The target was alginate export domain-containing protein, from an unclassified member of the Elusimicrobiota.

Target sequence: MKENRIVRTIAGAAVFAAVLAAGPAPAKADPRSYVWTYEYMTVREGRAELEYYSTTEVPDTAAPETSAWKHQVELEYGLTARTDIAMYQNFKQNNTPASKTFSYDGMKLRLRHRLAEKGELPVDTLLYAEYVRSTDLSAQGALEAKLVLAKDLGRLNLAYNQVAEFPLEKVSAAEHRFSAAAGWKFSEIFKAGLEATGDYKADAYHAGPTVHLRARDMKVWANLGYLAGLNGDSKDAQTRLIVGVPF
Starting binder sequence: NKFAKMSLKEKIKEFFKIQEKIFKKSASDDDDDDEDDEITSLFQQLFALQFEIIKSLANGDDEEEEEEEQ

The two are predicted to dock like this:
Amino acid sequence: MKENRIVRTIAGAAVFAAVLAAGPAPAKADPRSYVWTYEYMTVREGRAELEYYSTTEVPDTAAPETSAWKHQVELEYGLTARTDIAMYQNFKQNNTPASKTFSYDGMKLRLRHRLAEKGELPVDTLLYAEYVRSTDLSAQGALEAKLVLAKDLGRLNLAYNQVAEFPLEKVSAAEHRFSAAAGWKFSEIFKAGLEATGDYKADAYHAGPTVHLRARDMKVWANLGYLAGLNGDSKDAQTRLIVGVPF
Amino acid sequence: NKFAKMSLKEKIKEFFKIQEKIFKKSASDDDDDDEDDEITSLFQQLFALQFEIIKSLANGDDEEEEEEEQ
């Protein structure tokens, strides 16, 4: 059996990207708090950030060796004071007792725009759009849009995302989701909170804790979230790790 | 690297060319071992080019302006 050539490709690319991103990090940037829920933030104008995502879904926690993983490498850049862009490269990994597969899963291009400066509106509001293209080259891809509502109340952050995703060839087939979070900033290096997500069409809902850690030199941060399924149509567990390196 | 001398516009065009090659090779069910090395090289080029694009955006793409003036 030949080794999975995509695994070697991803490892090589990830190491190369990490080496290129190892430059000095910006001081003072406050990184993300959550793993599923977006908040009111864009990359600082003229700055960049590299992020790695590892997302795991376990349908049945009694059989955790059956799992689906998604890996994403994201590069972000601040275009203006309130607008940023990003590109993702996506990979999927499916594990069963009998088989383990790893393959390229496509790319995303993303735009985020903060409508105003923080605090100017009653609720901080950000618009998010992304184009998603899978490896199915016969399809035109999909558009995902998010309305992000958030508010800081001292150390407490509240965030809510209303999400719609639709294939470009059939806009009337839009699917709707939400994500919500509440988090507490304990220090400049530690935050913790709760997230909840829902997919209305799948009737799947998840909720659970999220933690954030940041290195004291501010060069790297990591977020870890674990969400449990809330009904029989939900997979039992979802876990996500995000590691970010601003530069 | 070979991308550093390109203008921003050329870097963006080259990026999408490499992206399309990755899509085409990923869509084929070819299990040829030689394609592992090619796919790895394409991703290495893609990520290197992404960082060069970021550098051009951060520095204002001075090389493109110099070429136009000459």
């Amino acid at each position: 059996m030949k080794e999975n050539r995509i695994v070697r490709t991803i490892a090589g690319a990830a190491v190369f990207a990490a080496v290129l991103a190892a430059g000095p990090a910006p001081a003072k940037a406050d990184p993300r708090s959550y793993v599923w829920t977006y908040e009111y933030m864009t990359v600082r104008e003229g700055r960049a950030e590299l992020e790695y995502y590892s997302t795991t879904e376990v349908p049945d926690t009694a059989a955790p060796e059956t799992s689906a993983w998604k890996h994403q490498v994201e590069l972000e850049y601040g275009l203006t004071a309130r607008t940023d862009i990003a590109m993702y490269q996506n990979f999927k990994q499916n594990n069963t007792p009998a088989s383990k597969t790893f393959s390229y899963d496509g790319m995303k291009l993303r735009l985020r725009h903060r409508l105003a400066e923080k605090g100017e509106l009653p609720v901080d509001t950000l618009l998010y759009a992304e184009y998603v293209r899978s490896t199915d080259l016969s399809a035109q891809g999909a558009l995902e849009a998010k309305l992000v509502l958030a508010k800081d109340l001292g150390r407490l952050n509240l965030a809510y995302n209303q999400v719609a995703e639709f294939p470009l060839e059939k806009v009337s087939a839009a699917e709707h989701r939400f994500s919500a979070a509440a988090g507490w900033k304990f220090s400049e290096i530690f935050k913790a909170g709760l997230e909840a997500t829902g997919d209305y069409k799948a009737d799947a809902y998840h909720a659970g804790p999220t933690v954030h850690l940041r290195a004291r030199d501010m060069k790297v941060w990591a977020n870890l979230g674990y969400l449990a399924g809330l009904n029989g149509d939900s997979k039992d567990a979802q876990t996500r790790l995000i590691v970010g390196v601003p530069f | 690297n070979k991308f550093a001398k390109m203008s921003l516009k050329e870097k963006i065009k080259e990026f999408f060319k490499i992206q399309e090659k990755i899509f085409k090779k990923s869509a084929s069910d070819d299990d040829d071992d030689d394609e592992d090395d090619e796919i790895t090289s394409l991703f290495q080029q893609l990520f290197a080019l992404q960082f060069e694009i970021i550098k051009s955006l951060a520095n204002g793409d001075d090389e493109e302006e110099e070429e136009e003036e000459q």

The structures and binding outcomes described here were all computed, the outcomes from predicted interfaces, and none has been measured.

The first candidate carried p.Asp32Glu, in the loop between the binder's first two helices. Its predicted affinity was essentially unchanged, so the starting design remained the running best. Neither Asp32 nor Glu32 held a steady contact with the target. The substitution also kept the negative charge, which probably explains why so little happened.

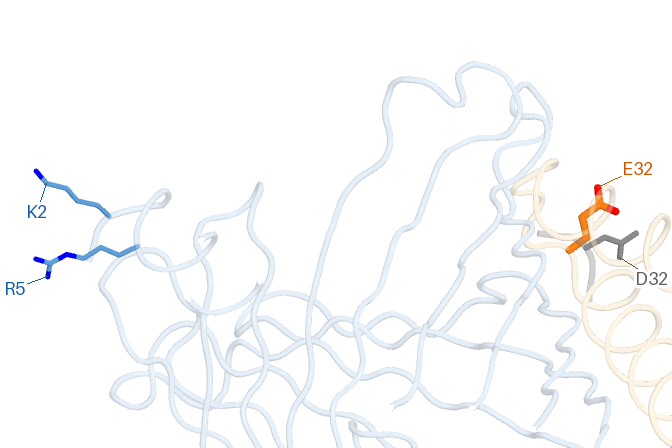
Close-up of p.Asp32Glu, with the old side chain in gray, the new one in orange and target residues Lys2 and Arg5 in blue. Only one of the repeated predictions is pictured each time, with dashes for its possible hydrogen bonds; a bond that most other predictions lack is treated as absent in the text.

The next candidate combined p.Asp36Ser, p.Phe43Thr and p.Leu46Lys, all in binder helix 2. It was less likely to bind, by the model, and was not carried forward. In the running best, Phe43 lay against target Phe91 and Tyr104, Leu46 rested on target Gln89, and Asp36 touched nothing steadily. The model gave no trustworthy placement for the new version, so its contacts can't be read. Replacing two hydrophobic side chains with polar or charged ones may have weakened the packing, but the three effects can't be separated.

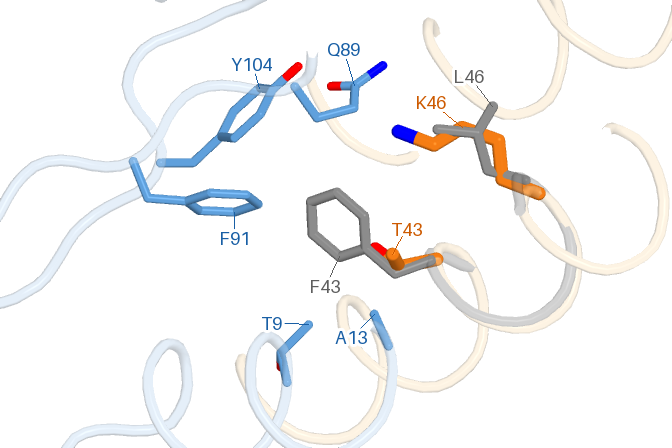
Close-up of p.Phe43Thr and p.Leu46Lys, with the variant laid onto the earlier design's pose, near target Thr9, Ala13, Gln89, Phe91 and Tyr104.

Another helix 2 candidate brought together p.Asp36Glu, p.Gln44Met and p.Gln50Arg. It ranked lower, and the starting design stayed in place. Asp36 and Gln44 had no steady target contact, while Gln50 only grazed target Leu75 and Met87. Arg50 would have put a positive charge beside those hydrophobic residues, a possible cost. Without a reliable predicted placement, that remains a guess.

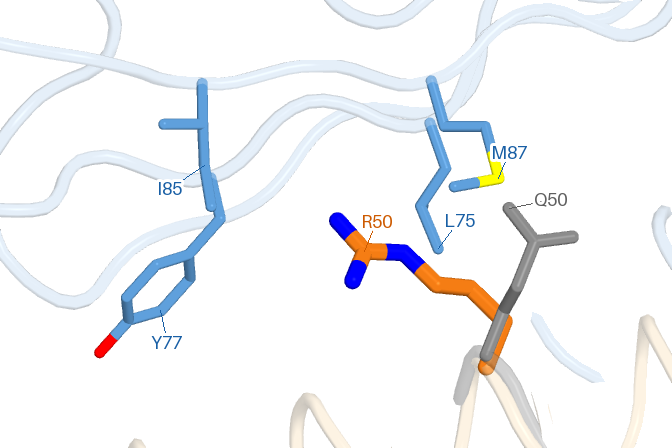
Close-up of p.Gln50Arg, with the variant laid onto the earlier design's pose, near target Leu75, Tyr77, Ile85 and Met87.

Then came p.Ile22Met in helix 1, p.Asp31Glu in the loop and p.Phe51Val in helix 2. Together they were predicted to diminish binding, and the candidate was dropped. Ile22 had packed against target Tyr104 and Phe51 against target Leu75 and Phe247, whereas Asp31 had no steady partner. Val51 is much smaller than Phe and may have filled less of its site. Again the model was unsure where the binder sat, and no single substitution can be blamed.

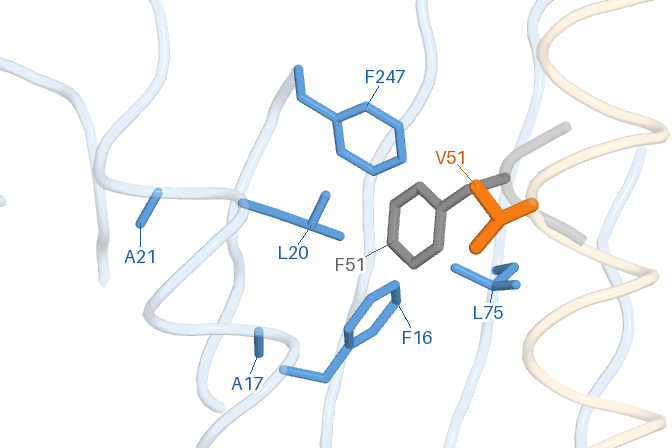
Close-up of p.Phe51Val, near target Phe16, Ala17, Leu20, Ala21, Leu75 and Phe247.

The pair p.Glu35Asp and p.Asp36Asn, at the start of helix 2, left predicted binding about level, and the running best did not change. Position 35 stayed free of steady target contacts. Asn36 came to rest on target Arg5, where Asp36 had touched nothing steadily. That extra contact apparently added little; Asn lacks the negative charge that could attract Arg5.

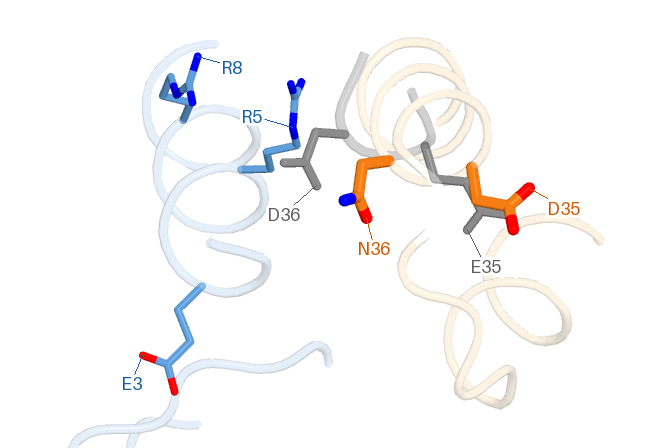
Close-up of p.Asp36Asn and p.Glu35Asp, near target Glu3, Arg5 and Arg8.

A single substitution, p.Phe43Leu, came next. It was predicted to boost binding by a large margin and became the running best. Leu43 kept the contacts of Phe43 with target Phe91 and Tyr104. Elsewhere, binder Asp31 formed a salt bridge with target Lys2, Gln50 hydrogen-bonded to target Gln89, and Ser26 moved from target Tyr104 to Thr135. The smaller, still hydrophobic side chain may simply have fitted better, and here the gain belongs to one substitution.

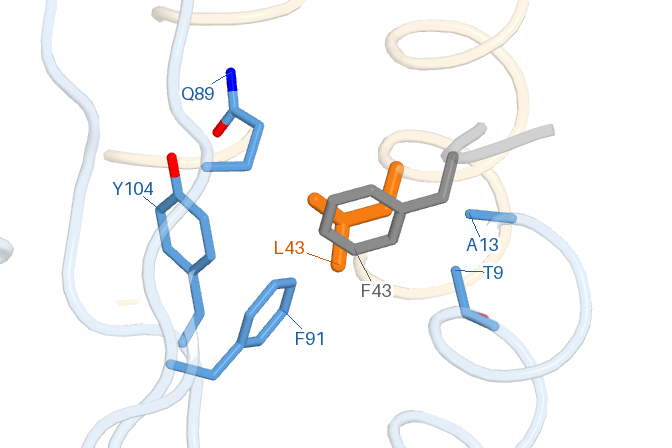
Close-up of p.Phe43Leu, near target Thr9, Ala13, Gln89, Phe91 and Tyr104.

On that background, p.Ile22Leu in helix 1 was joined by p.Ala58Pro in the loop after helix 2. The candidate ranked higher and was carried forward. Leu22 still packed on target Tyr104. The backbone hydrogen bond to target Tyr77 passed from Leu57 to Pro58, and Ser26 regained its contact with Tyr104. Some packing was lost, including Phe16 on target Leu109, so the contacts don't clearly explain the gain or divide it between the two.

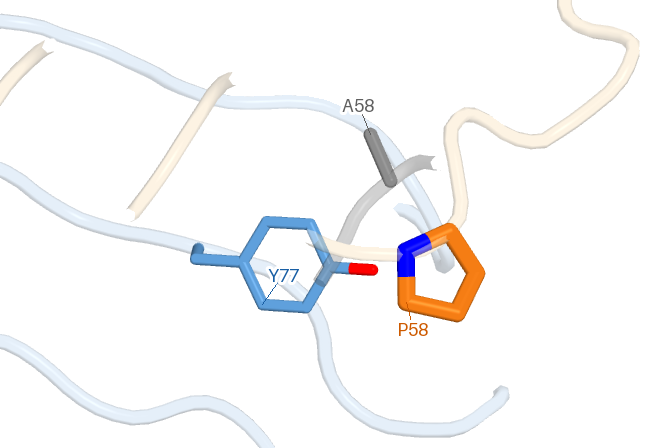
Close-up of p.Ala58Pro, near target Tyr77.

In helix 2, p.Thr40Phe and p.Leu46Arg were tried together. Predicted affinity decreased sharply, and the previous design was kept. Thr40 had rested on target Arg5 and Leu46 on target Gln89. A charged Arg46 in place of a hydrophobic side chain may have been costly, but bulky Phe40 arrived with it, and the new placement was too uncertain to interpret.

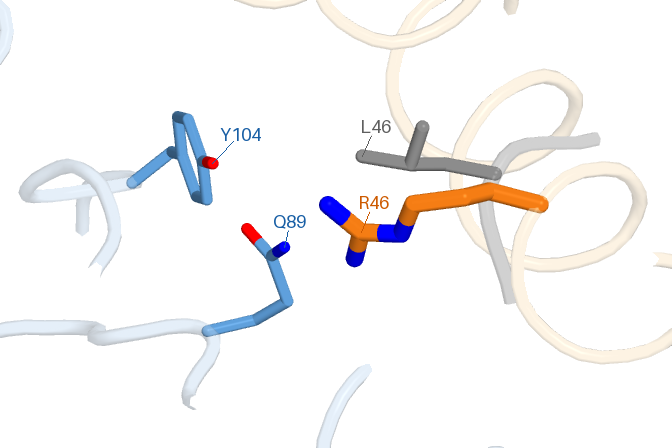
Close-up of p.Leu46Arg, near target Gln89 and Tyr104.

The following candidate had p.Leu22Gln in helix 1 and p.Leu46Met in helix 2. It was expected to hurt binding badly and was not kept. Yet Gln22 still packed on target Tyr104, and Met46 on target Gln89. Binder Asp33 even gained contact with target Arg5, and Thr40 a hydrogen bond to target Thr9. The contact changes therefore don't explain the fall; polar Gln22 may have suited its packing role poorly.

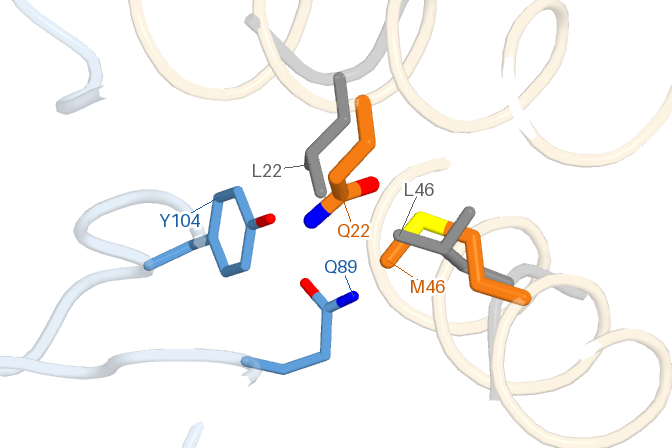
Close-up of p.Leu22Gln and p.Leu46Met, near target Gln89 and Tyr104.

Next, p.Glu20Arg in helix 1 was paired with p.Gln50Tyr in helix 2. By the model, this version was far less likely to bind, leaving the running best unchanged. Glu20 had made a salt bridge with target Arg133; Arg20 had no steady contact. Tyr50 gave up the hydrogen bond to target Gln89, packed on Leu75, Ala86 and Met87, and hydrogen-bonded to the backbone of Leu75. The whole pose shifted. Placing positive charge near Arg133 probably did harm, though Tyr50 may have contributed.

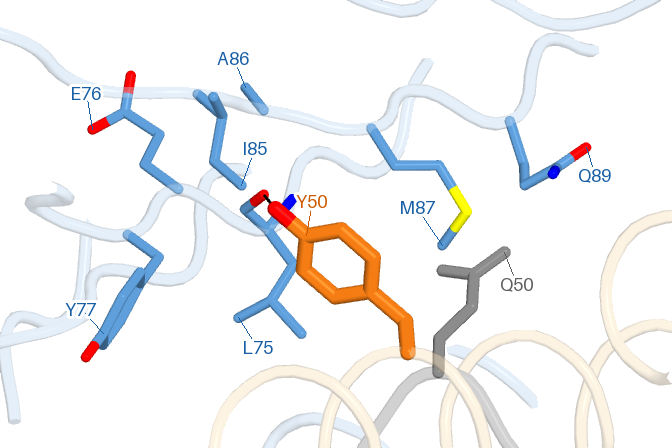
Close-up of p.Gln50Tyr, near target Leu75, Glu76, Tyr77, Ile85, Ala86, Met87 and Gln89.

A further candidate held p.Phe23Trp in helix 1, p.Leu46Val in helix 2 and p.Leu57Ala in the loop after it. It ranked level with the running best, which was retained. Trp23 kept packing on target Met107, Arg133 and Thr135 and hydrogen-bonded to the backbone of Arg133 and Ser134, but lost Tyr104, Gly106 and Leu137. Val46 still lay on target Gln89 and Ala57 on target Tyr77. Those gains and losses may have roughly balanced.

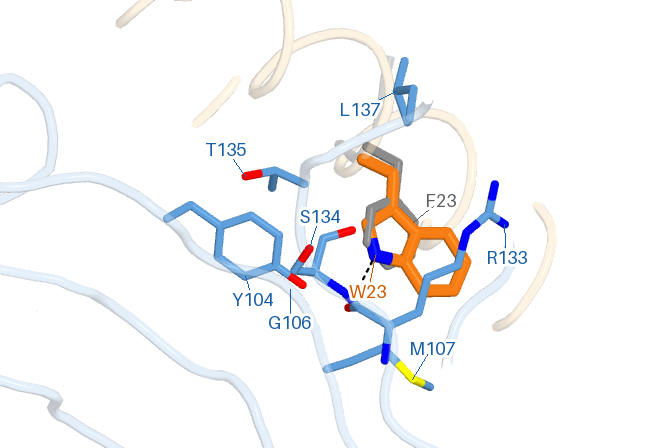
Close-up of p.Phe23Trp, near target Tyr104, Gly106, Met107, Arg133, Ser134, Thr135 and Leu137.

The loop and the start of helix 3 changed next, through p.Leu57Pro and p.Gly60Asn. Predicted binding fell heavily, and the candidate was set aside. Leu57 had packed on target Tyr77, while Gly60 had only brushed target Glu45 and Gly46; neither replacement kept a steady contact. The pose moved, and Gln50 lost its hydrogen bond to target Gln89. Losing the hydrophobic contact at Tyr77 may have mattered, but the two substitutions were not tested apart.

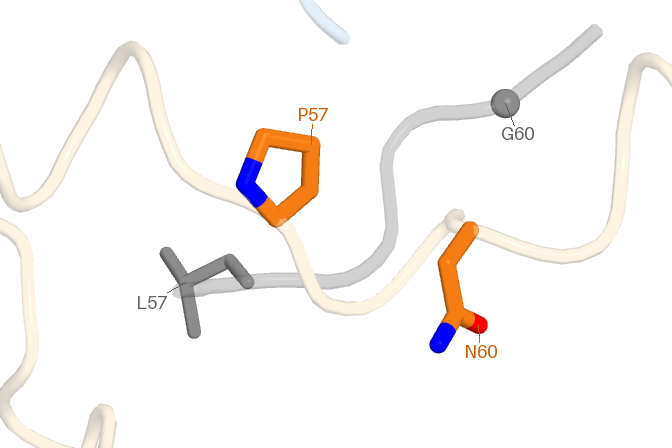
Close-up of p.Gly60Asn and p.Leu57Pro, with the old binder laid onto the new pose and no target residue close enough to be drawn.

Two helix 1 substitutions followed, p.Gln19Asn and p.Lys24Gln. The combination was expected to help, and it became the running best. Asn19 preserved the hydrogen bonds to target Gln89 and Tyr104 and the packing on Met107. Gln24 packed on target Leu137, which Lys24 had merely grazed; an uncharged side chain may suit that neighbor better. The pose also shifted, so the gain can't be assigned to either position.

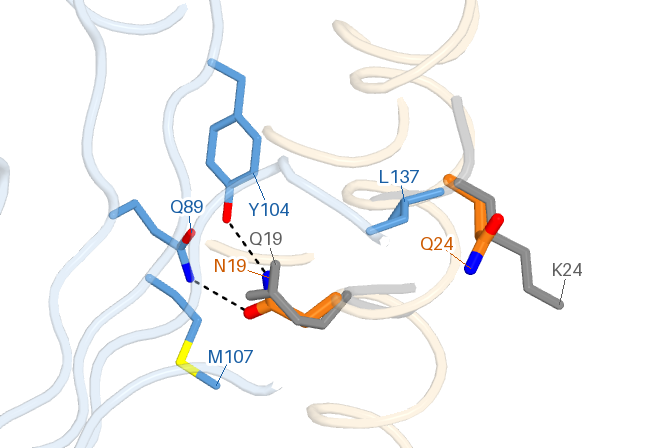
Close-up of p.Gln19Asn and p.Lys24Gln, near target Gln89, Tyr104, Met107 and Leu137.

Another set joined p.Gln24Met in helix 1 to p.Asp30Glu and p.Asp31Trp in the loop. It ranked lower and was not adopted. Met24 still packed on target Leu137, and position 30 remained without a steady contact. Trp31 packed on target Met1, whereas Asp31 had lightly touched Lys2. Removing a negative charge near Lys2 may have cost something, even though binder Asp36 gained a salt bridge with target Arg5.

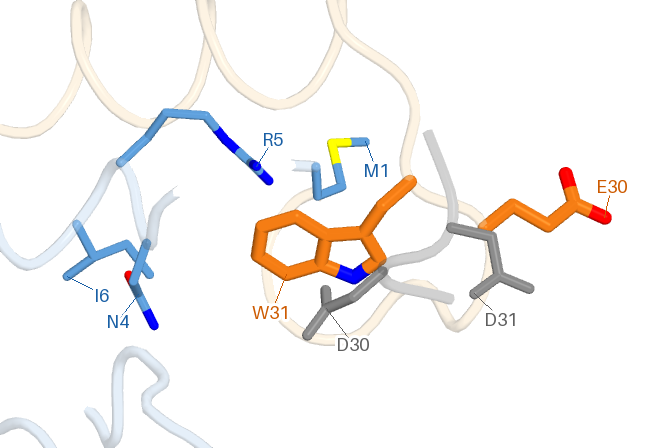
Close-up of p.Asp31Trp and p.Asp30Glu, near target Met1, Asn4, Arg5 and Ile6.

Then p.Glu20Asp and p.Phe23Ile in helix 1 were combined with p.Phe51Leu in helix 2. Predicted affinity increased, and this candidate was carried forward. Asp20 kept the salt bridge with target Arg133, as its retained negative charge would allow. Ile23 packed on Arg133 and Thr135, giving up Phe23's contacts with Tyr104, Gly106 and Met107. Leu51 exchanged target Phe247 for Phe16 while staying on Leu75. The contacts don't show which substitution brought the improvement.

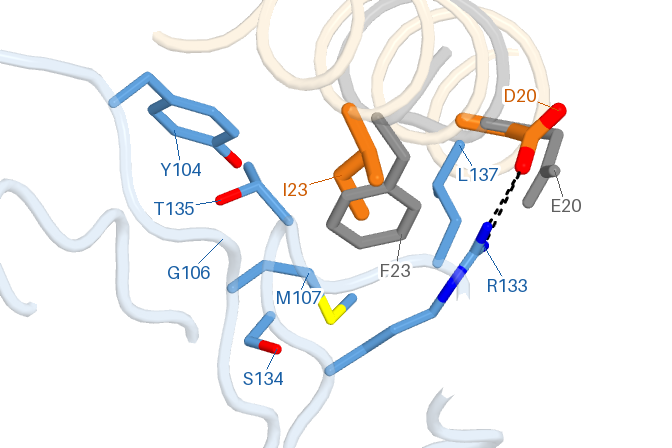
Close-up of p.Phe23Ile and p.Glu20Asp, near target Tyr104, Gly106, Met107, Arg133, Ser134, Thr135 and Leu137.

With p.Ile23Val and p.Ser26Asp, both in helix 1, the model expected weaker binding, and the running best stood. Val23 packed on target Tyr104, Thr135 and Leu137, no longer on Arg133. Asp26 touched Ser103 and Tyr104 and hydrogen-bonded to the backbone of Tyr104. Meanwhile, Asn19 lost its hydrogen bond to target Gln89 and its packing on Met107. Those losses may have outweighed the new contacts, but neither substitution can be singled out.

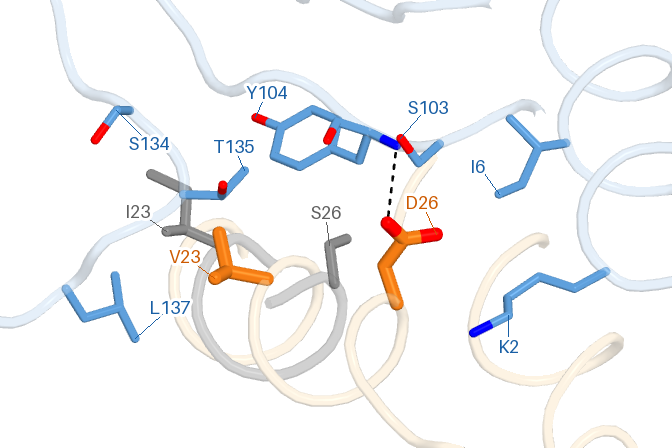
Close-up of p.Ile23Val and p.Ser26Asp, near target Lys2, Ile6, Ser103, Tyr104, Ser134, Thr135 and Leu137.

The overall best was therefore the candidate with p.Glu20Asp, p.Phe23Ile and p.Phe51Leu, built on the earlier accepted substitutions. It ranked far above the starting design.

Final binder sequence: NKFAKMSLKEKIKEFFKINDKLIQKSASDDDDDDEDDEITSLLQQLFALQLEIIKSLPNGDDEEEEEEEQ

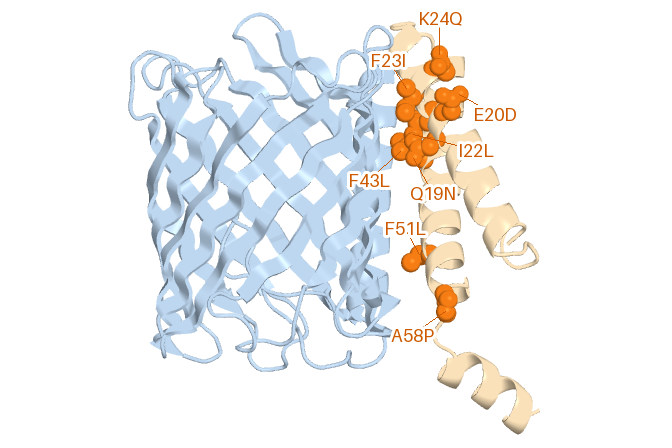
The whole final complex, with the target in pale blue, the binder in pale orange and the side chains that differ from the start shown as orange spheres.

For this target, the predictions favored a two-helix hydrophobic interface with a few well-placed polar and charged contacts. The clearest lesson was at binder position 43: Leu, tested alone, greatly outranked Phe against target Phe91 and Tyr104. Leu also served at 22, beside Tyr104, and at 51, beside Phe16 and Leu75, though both arrived with other substitutions. Position 46 favored a hydrophobic side chain on Gln89; the sets containing Lys or Arg there fell, and so did one with Met, while one with Val held level.

Position 20 favored a negative charge facing Arg133, and Asp or Glu could supply it. Asn at 19 and Gln at 50 provided hydrogen bonds to Gln89, and Gln at 24 packed on Leu137. Position 23 accepted Ile, while Trp came through level in a mixed set. Near Lys2 and Arg5, acidic residues at 31, 36 and 37 suited the target's positive charge, although Asn36 cost nothing noticeable. At the far end, Leu57 packed on Tyr77 and the backbone of Pro58 hydrogen-bonded to it. The predictions advised against positive charge at 20 and, less certainly, against Gln at 22, Pro at 57 and Asp at 26, since those were only tested in company.